Substitutions in a nanobody against a GYD family protein

The target is a GYD family protein: MAMYLILTRLEPTAVSDPAELKTIAETVKAKIKERCPSVDWKDSYATLGQFDVIDLVESDDPKEVERAAMIIRSYGHGSTETLLATPWKEFLEAM

The starting nanobody, numbered sequentially along its chain: QVQLVESGGGSVQAGGSLRLSCAASGNTGSIFAMGWFRQGPGKEREGVASIFTSAGITYYTDSVKGRFTISQDNAKNTIYLQMNSLKPEDTAMYFCAGGVGLWGDELDESEYDYWGRGTQVTVSS

Co-folded model of the target and the binder:
Amino acid sequence: MAMYLILTRLEPTAVSDPAELKTIAETVKAKIKERCPSVDWKDSYATLGQFDVIDLVESDDPKEVERAAMIIRSYGHGSTETLLATPWKEFLEAM
Amino acid sequence: QVQLVESGGGSVQAGGSLRLSCAASGNTGSIFAMGWFRQGPGKEREGVASIFTSAGITYYTDSVKGRFTISQDNAKNTIYLQMNSLKPEDTAMYFCAGGVGLWGDELDESEYDYWGRGTQVTVSS
């Protein structure tokens, strides 16, 4: 399986309190599970800086990763950037 | 820490109904999902129904769809399981569970961090 980082910026006006963040996260998870069943969600991080959330996912199907990113944008009220990632040790071993 | 206390178990004849309650107390703000699991005689514990507590999205195992309904009262930090059209195979110890995880199977017990002690449901033919 290939590894991806989905980097998310939440719209400033999309969230007004912590309960709304939980509702957004639950809604996004439900839609991803429904429509992207082969995406394996490994971890999620709330981050400081230009992105608010980083999701670490694995999949054999890049189209499902893009669908997951689209669901985050649609139901999560934010923008995304998606990175294909290789663990540093694995990258060096292939050199 | 979170404590979960189930109530409402008992004995009923096939075709009957029971309503289970689970009251959550303690640091419940970290809980993302709550659910009901059951363990019948000689069986492994299985997920029955779960609910995302903020969005109200529900999940059911196939064998209970149309018969069982999970619901919540957030003002009381309580979830319910309405069990209708009960069958002898529904006989089990029913456990309430609470989880902080986001990305696992909502009916997989490994996704749940807090557990009640269980309440017995017995359905006689």

All structures and binding outcomes described here are computed predictions, not measurements.

1. What happens when the nanobody takes Gly29 to Pro in CDR1 together with Leu102 to Phe in CDR3? Predicted stability hardly changes, so the starting design remains the template, the best design so far. Pro29 keeps the backbone hydrogen bond to target Lys22. Phe102 retains leucine's contacts with target Ala25 and Lys29 and also reaches Glu26, while binder Asp105 gains a salt bridge to target Lys33. Added contacts need not bring a net gain.

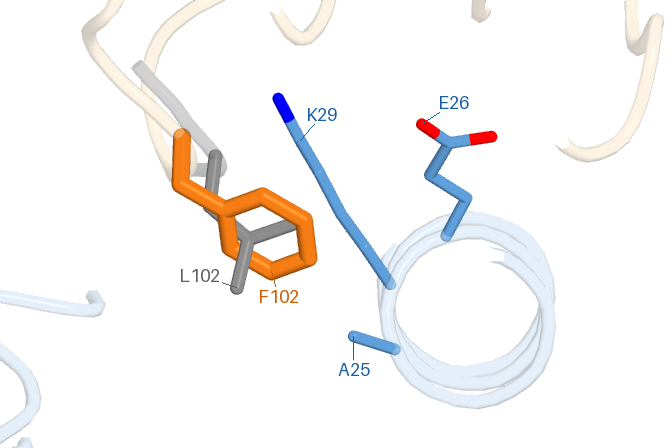
Leu102 to Phe is shown with the old side chain in gray, the new one in orange, and target Ala25, Glu26 and Lys29 in blue. These views use one predicted model apiece and draw its polar contacts as dashes; the discussion ignores those that don't recur across predictions.

2. How does Ala55 to Asn in CDR2 fare? It is predicted to destabilize the complex and is dropped. Alanine makes a backbone hydrogen bond with target Glu26, whereas asparagine cannot be placed reliably. Room for a larger side chain may be limited, though the uncertain structure leaves the cause open.

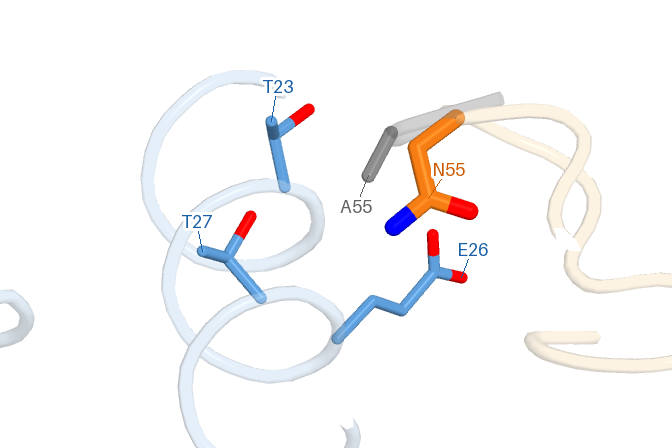
Ala55 to Asn appears beside target Thr23, Glu26 and Thr27.

3. What would you expect from Glu109 to Pro in CDR3? The substitution is predicted to stabilize the complex, and this variant becomes the template. Neither residue has a lasting contact with the target, so contacts do not explain the gain. Proline restricts the backbone and may favor a loop shape suited to binding.

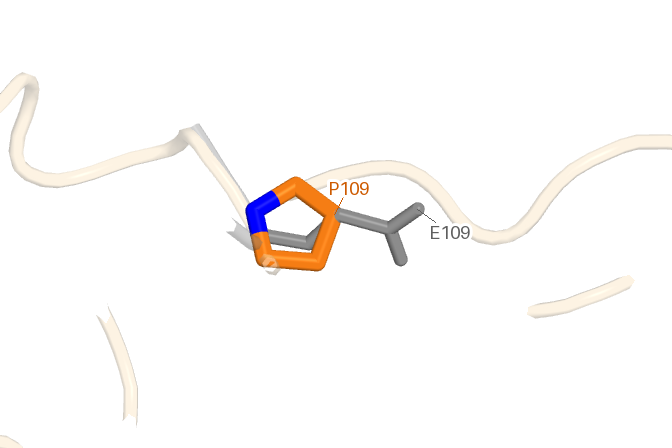
Glu109 to Pro is shown with no target residue near enough to draw.

4. What does Phe52 to Leu do in CDR2? It destabilizes the modelled complex, so Phe52 stays. The ring lies against target Glu26 and Lys29, while leucine reaches only Glu26. Although these target residues have charged tips, their carbon stems offer a nonpolar surface, which the broad ring probably covers better.

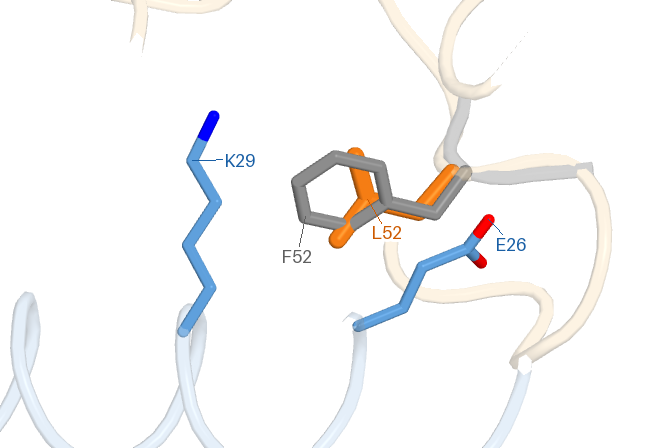
Phe52 to Leu is drawn with target Glu26 and Lys29.

5. Does it matter if CDR3 takes Gly101 to Asn? It does: the prediction is a stabilized complex, and Asn101 joins Pro109 in the template. Position 101 has no persistent target contact before or after, so the benefit seems indirect. Replacing a flexible glycine might steady the neighboring binder residues Leu102 and Trp103, which do meet the target.

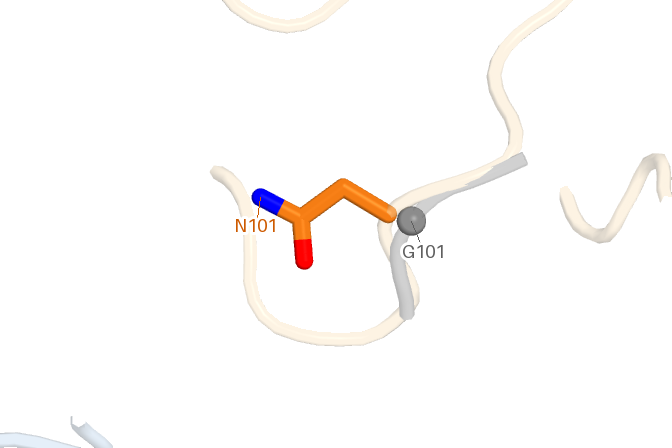
Gly101 to Asn appears with no target residue within drawing range.

6. Where does Ser54 to Asn in CDR2 lead? The complex is predicted to be strongly destabilized, and the template keeps serine. Ser54 rests against target Lys22 and Thr23 and forms a backbone hydrogen bond with Glu26. This variant yields no dependable placement for asparagine, so the loss cannot be traced to a particular contact.

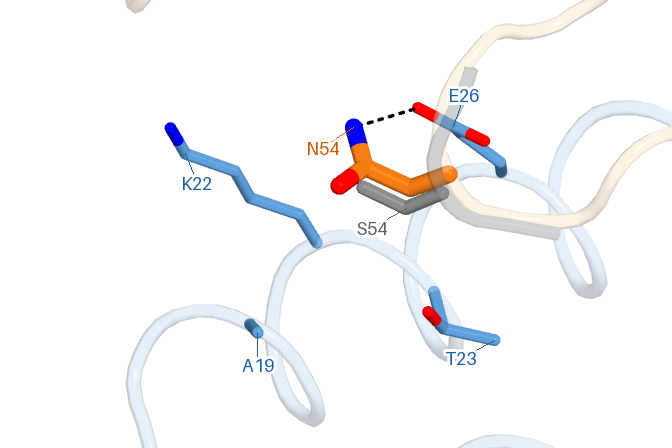
Ser54 to Asn is shown among target Ala19, Lys22, Thr23 and Glu26.

7. What about Thr53 to Val, next door in CDR2? Computed stability is about the same, and Thr53 is retained. Threonine only grazes target Glu26, and valine brushes Lys22 and Glu26. The side chains are similar in size and branching, which suggests that threonine's hydroxyl contributes little here.

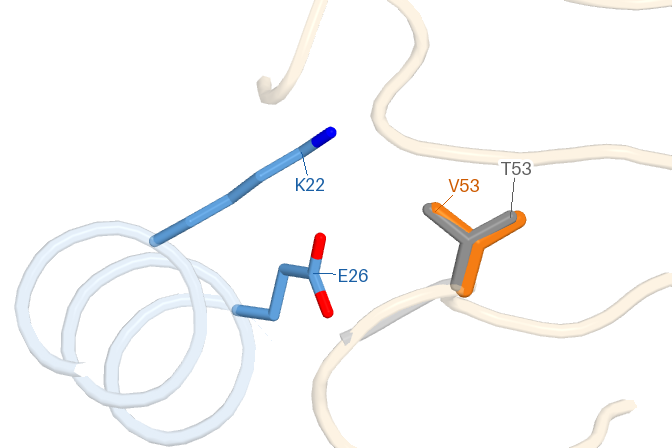
Thr53 to Val is drawn beside target Lys22 and Glu26.

8. And if the substitution is Thr53 to Tyr? A large destabilization is predicted, so the template stands. Where threonine lightly touches target Glu26, tyrosine has no trustworthy modelled position. Taken with valine, this suggests that the site accepts a compact side chain, polar or not, but has trouble housing a bulky ring.

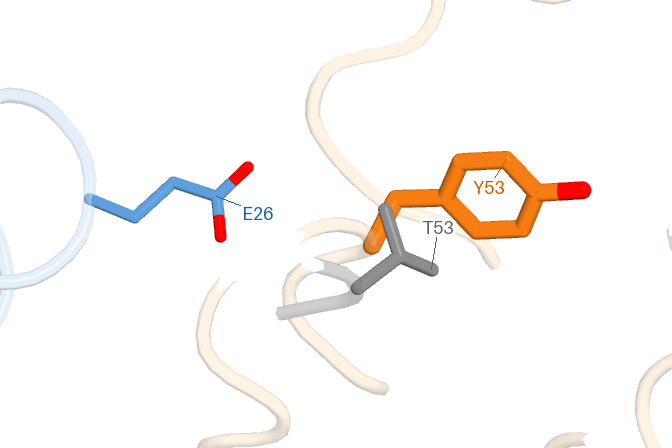
Thr53 to Tyr appears with target Glu26.

9. How does the complex respond to Gly104 to Phe in CDR3? It is predicted to be destabilized, and glycine stays. The backbone hydrogen bond to target Lys29 survives, but the ring finds no contact of its own. No lost contact accounts for the result; perhaps the loop needs backbone angles that glycine adopts more easily.

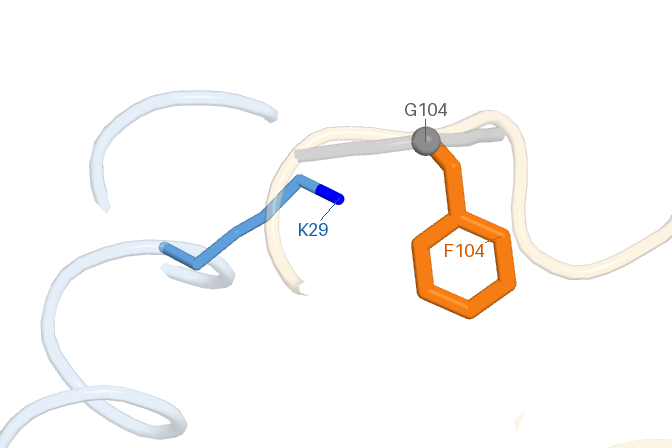
Gly104 to Phe is shown next to target Lys29.

10. What comes of pairing Ala33 to Thr in CDR1 with Ser54 to Asn in CDR2? Together they are predicted to stabilize the complex, and both enter the template. Asn54 preserves serine's contacts with target Lys22, Thr23 and Glu26, and adds packing and a side-chain hydrogen bond with Glu26, whose carboxylate suits an amide donor. Binder position 33 has no steady target contact either way, and binder Ile31 loses a backbone hydrogen bond to target Lys22. Variant 6 differs only in lacking Thr33, so threonine may help seat Asn54 indirectly. Its effect without Asn54 is untested.

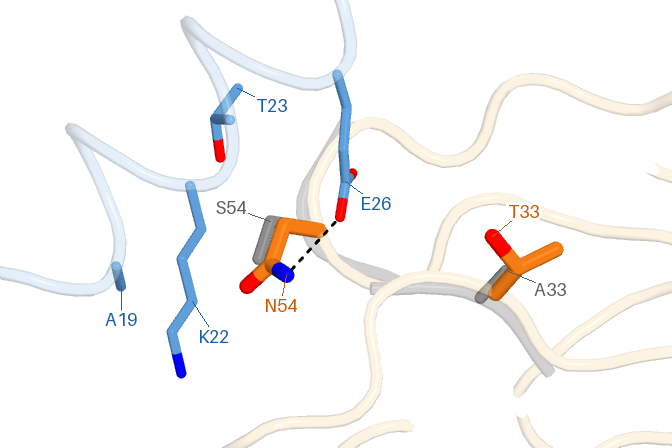
Ser54 to Asn and Ala33 to Thr are shown with target Ala19, Lys22, Thr23 and Glu26.

11. What follows from Ile31 to Leu in CDR1 plus Glu111 to Asp in CDR3? The pair leaves predicted stability essentially unchanged and is not carried forward. Neither position holds a regular contact with the target, in the template or the variant. Both substitutions also conserve chemical character, which may be why they are tolerated together.

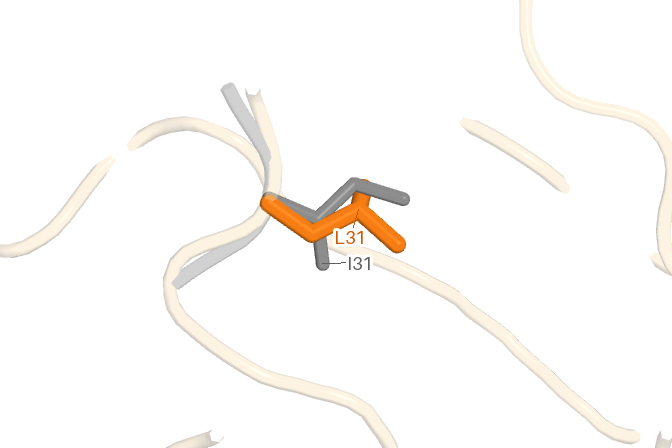
Ile31 to Leu is shown with no target residue close enough to include.

12. What is the effect of Asn54 to Ile in CDR2? It greatly destabilizes the predicted complex, so Asn54 remains. Isoleucine still lies against target Lys22 and Thr23 and keeps the backbone hydrogen bond to Glu26, but loses the packing and side-chain hydrogen bond with that glutamate. A branched hydrocarbon cannot donate such a bond and is probably a poor neighbor for the carboxylate.

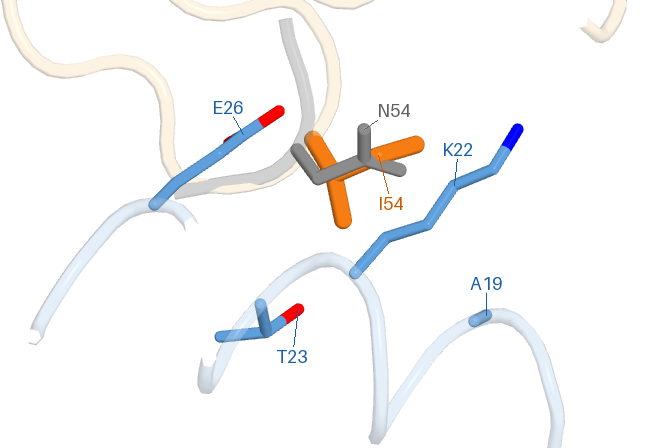
Asn54 to Ile appears among target Ala19, Lys22, Thr23 and Glu26.

13. How does Glu111 to Asp behave by itself? The modelled complex is about as stable as before, and the template keeps Glu111. This CDR3 side chain shortens but retains its charge, and neither form engages the target steadily. Comparison with variant 11 suggests that Ile31 to Leu is close to neutral too.

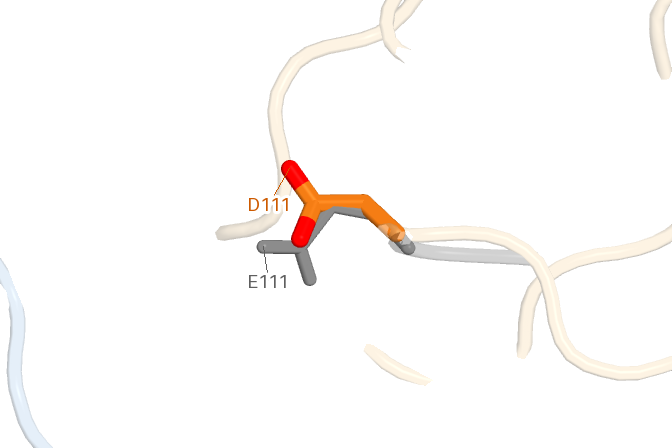
Glu111 to Asp is drawn without target residues, as none lies close enough.

14. What if Asn54 to Trp in CDR2 accompanies Leu102 to Pro in CDR3? The prediction is a severe destabilization, and both are discarded. Trp54 reaches target Ala19 and adds a backbone hydrogen bond to Thr23, but gives up the side-chain bond to Glu26. Pro102 keeps the backbone bond to target Lys29 while losing leucine's packing against Ala25, Glu26 and Lys29. Elsewhere, binder Phe52 gains contact with target Ala30, but binder Phe32 and Tyr59 part from target Lys22 and Lys33, respectively. Either substitution, or both, could be responsible.

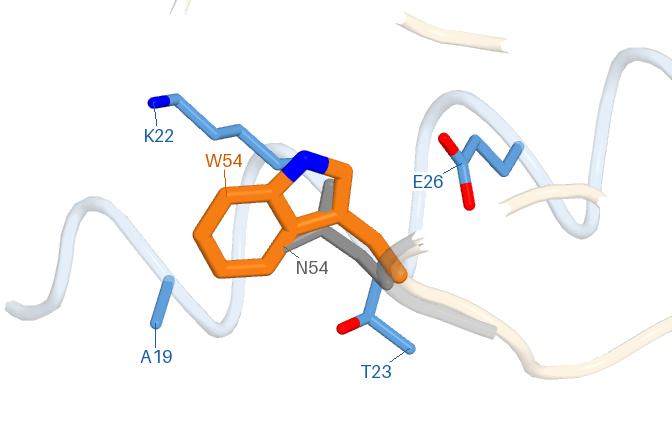
Asn54 to Trp is shown with target Ala19, Lys22, Thr23 and Glu26.

15. How do Phe32 to Leu in CDR1 and Asn54 to Asp in CDR2 work out together? They are expected to destabilize the complex, and neither is kept. Leu32 touches target Lys22 but lacks the ring's contact with Glu26. Asp54 keeps its backbone hydrogen bond to target Glu26, yet loses the packing and side-chain bond there and brings a negative charge close. Repulsion and reduced packing are both plausible causes, and this variant cannot separate them.

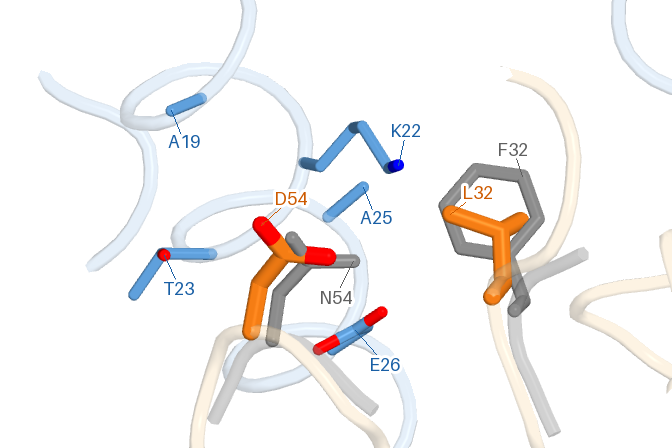
Asn54 to Asp and Phe32 to Leu appear with target Ala19, Lys22, Thr23, Ala25 and Glu26.

16. Does Leu102 to Ile in CDR3 make a difference? Yes, it is computed to destabilize the complex, so leucine stays. Both isomers meet target Ala25, Glu26 and Lys29 and make the backbone hydrogen bond to Lys29, so the contacts offer no explanation. Isoleucine branches nearer the backbone than leucine or phenylalanine, which may suit this loop less well.

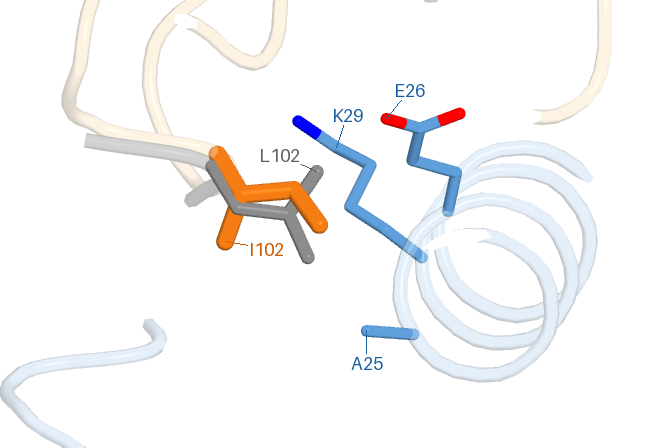
Leu102 to Ile is drawn beside target Ala25, Glu26 and Lys29.

17. What does Ala55 to Ser bring to CDR2? Predicted stability stays roughly level, and the template keeps alanine. Serine retains the backbone hydrogen bond to target Glu26 and adds packing and a side-chain bond there, while binder Asn54 gains a backbone bond to target Thr23. The new bonds may only repay the cost of stripping water from the polar groups.

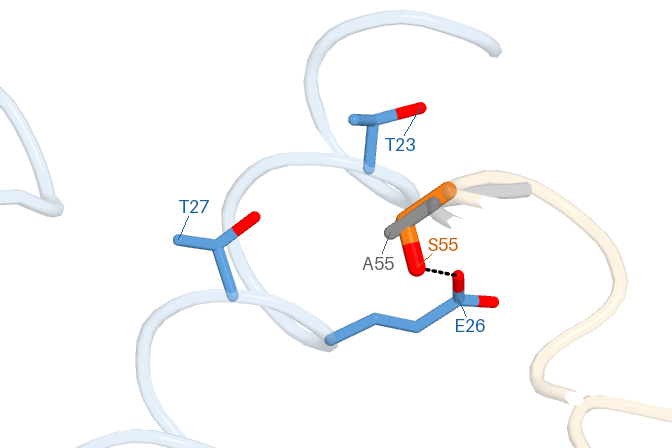
Ala55 to Ser is shown beside target Thr23, Glu26 and Thr27.

The best design overall is variant 10, which carries Ala33 to Thr, Ser54 to Asn, Gly101 to Asn and Glu109 to Pro. Together these are predicted to stabilize the complex greatly relative to the start, with moderate confidence in the modelled interface.

Its sequence is: QVQLVESGGGSVQAGGSLRLSCAASGNTGSIFTMGWFRQGPGKEREGVASIFTNAGITYYTDSVKGRFTISQDNAKNTIYLQMNSLKPEDTAMYFCAGGVNLWGDELDPSEYDYWGRGTQVTVSS

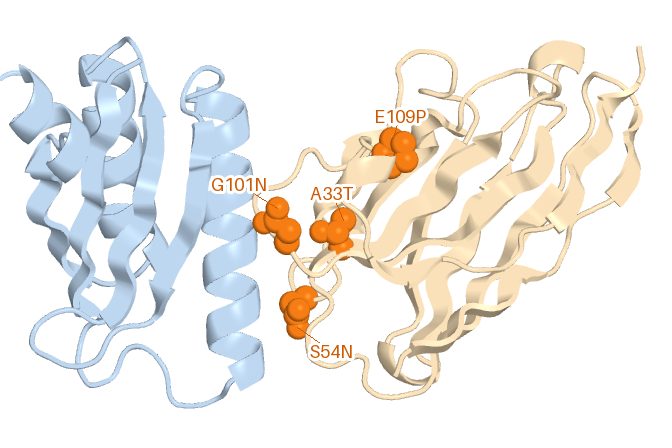
The whole final complex is shown with the target in pale blue, the binder in pale orange and the side chains that differ from the start as orange spheres.

What, then, does this target want? The predictions favor a binder that covers its helical surface from Lys22 to Lys33, with nonpolar groups against the side-chain stems and polar partners for the charged tips. Binder Phe32 spans target Lys22 and Glu26, Phe52 spans Glu26 and Lys29, and Leu102 covers Ala25, Glu26 and Lys29. Phenylalanine is preferred to leucine at binder position 52, and leucine to isoleucine at 102. Binder Gly29, Ala55 and Gly104 supply backbone hydrogen bonds.

Other contacts appear in the model but are untested by substitution. Binder Ile57 meets target Ala30, Tyr59 meets target Lys33, Trp103 lies against target Lys29, Ile32 and Trp41, and Glu106 forms salt bridges with target Lys29 and Lys33.

At binder position 54, the predictions favor asparagine as a neutral hydrogen-bond donor to target Glu26, provided binder Thr33 accompanies it. They also favor Asn101 and Pro109, which may shape CDR3 without steadily touching the target. They disfavor bulky rings at binder positions 53 and 104, asparagine at 55 and isoleucine at 54. Trp54 with Pro102, and Asp54 with Leu32, are disfavored as pairs.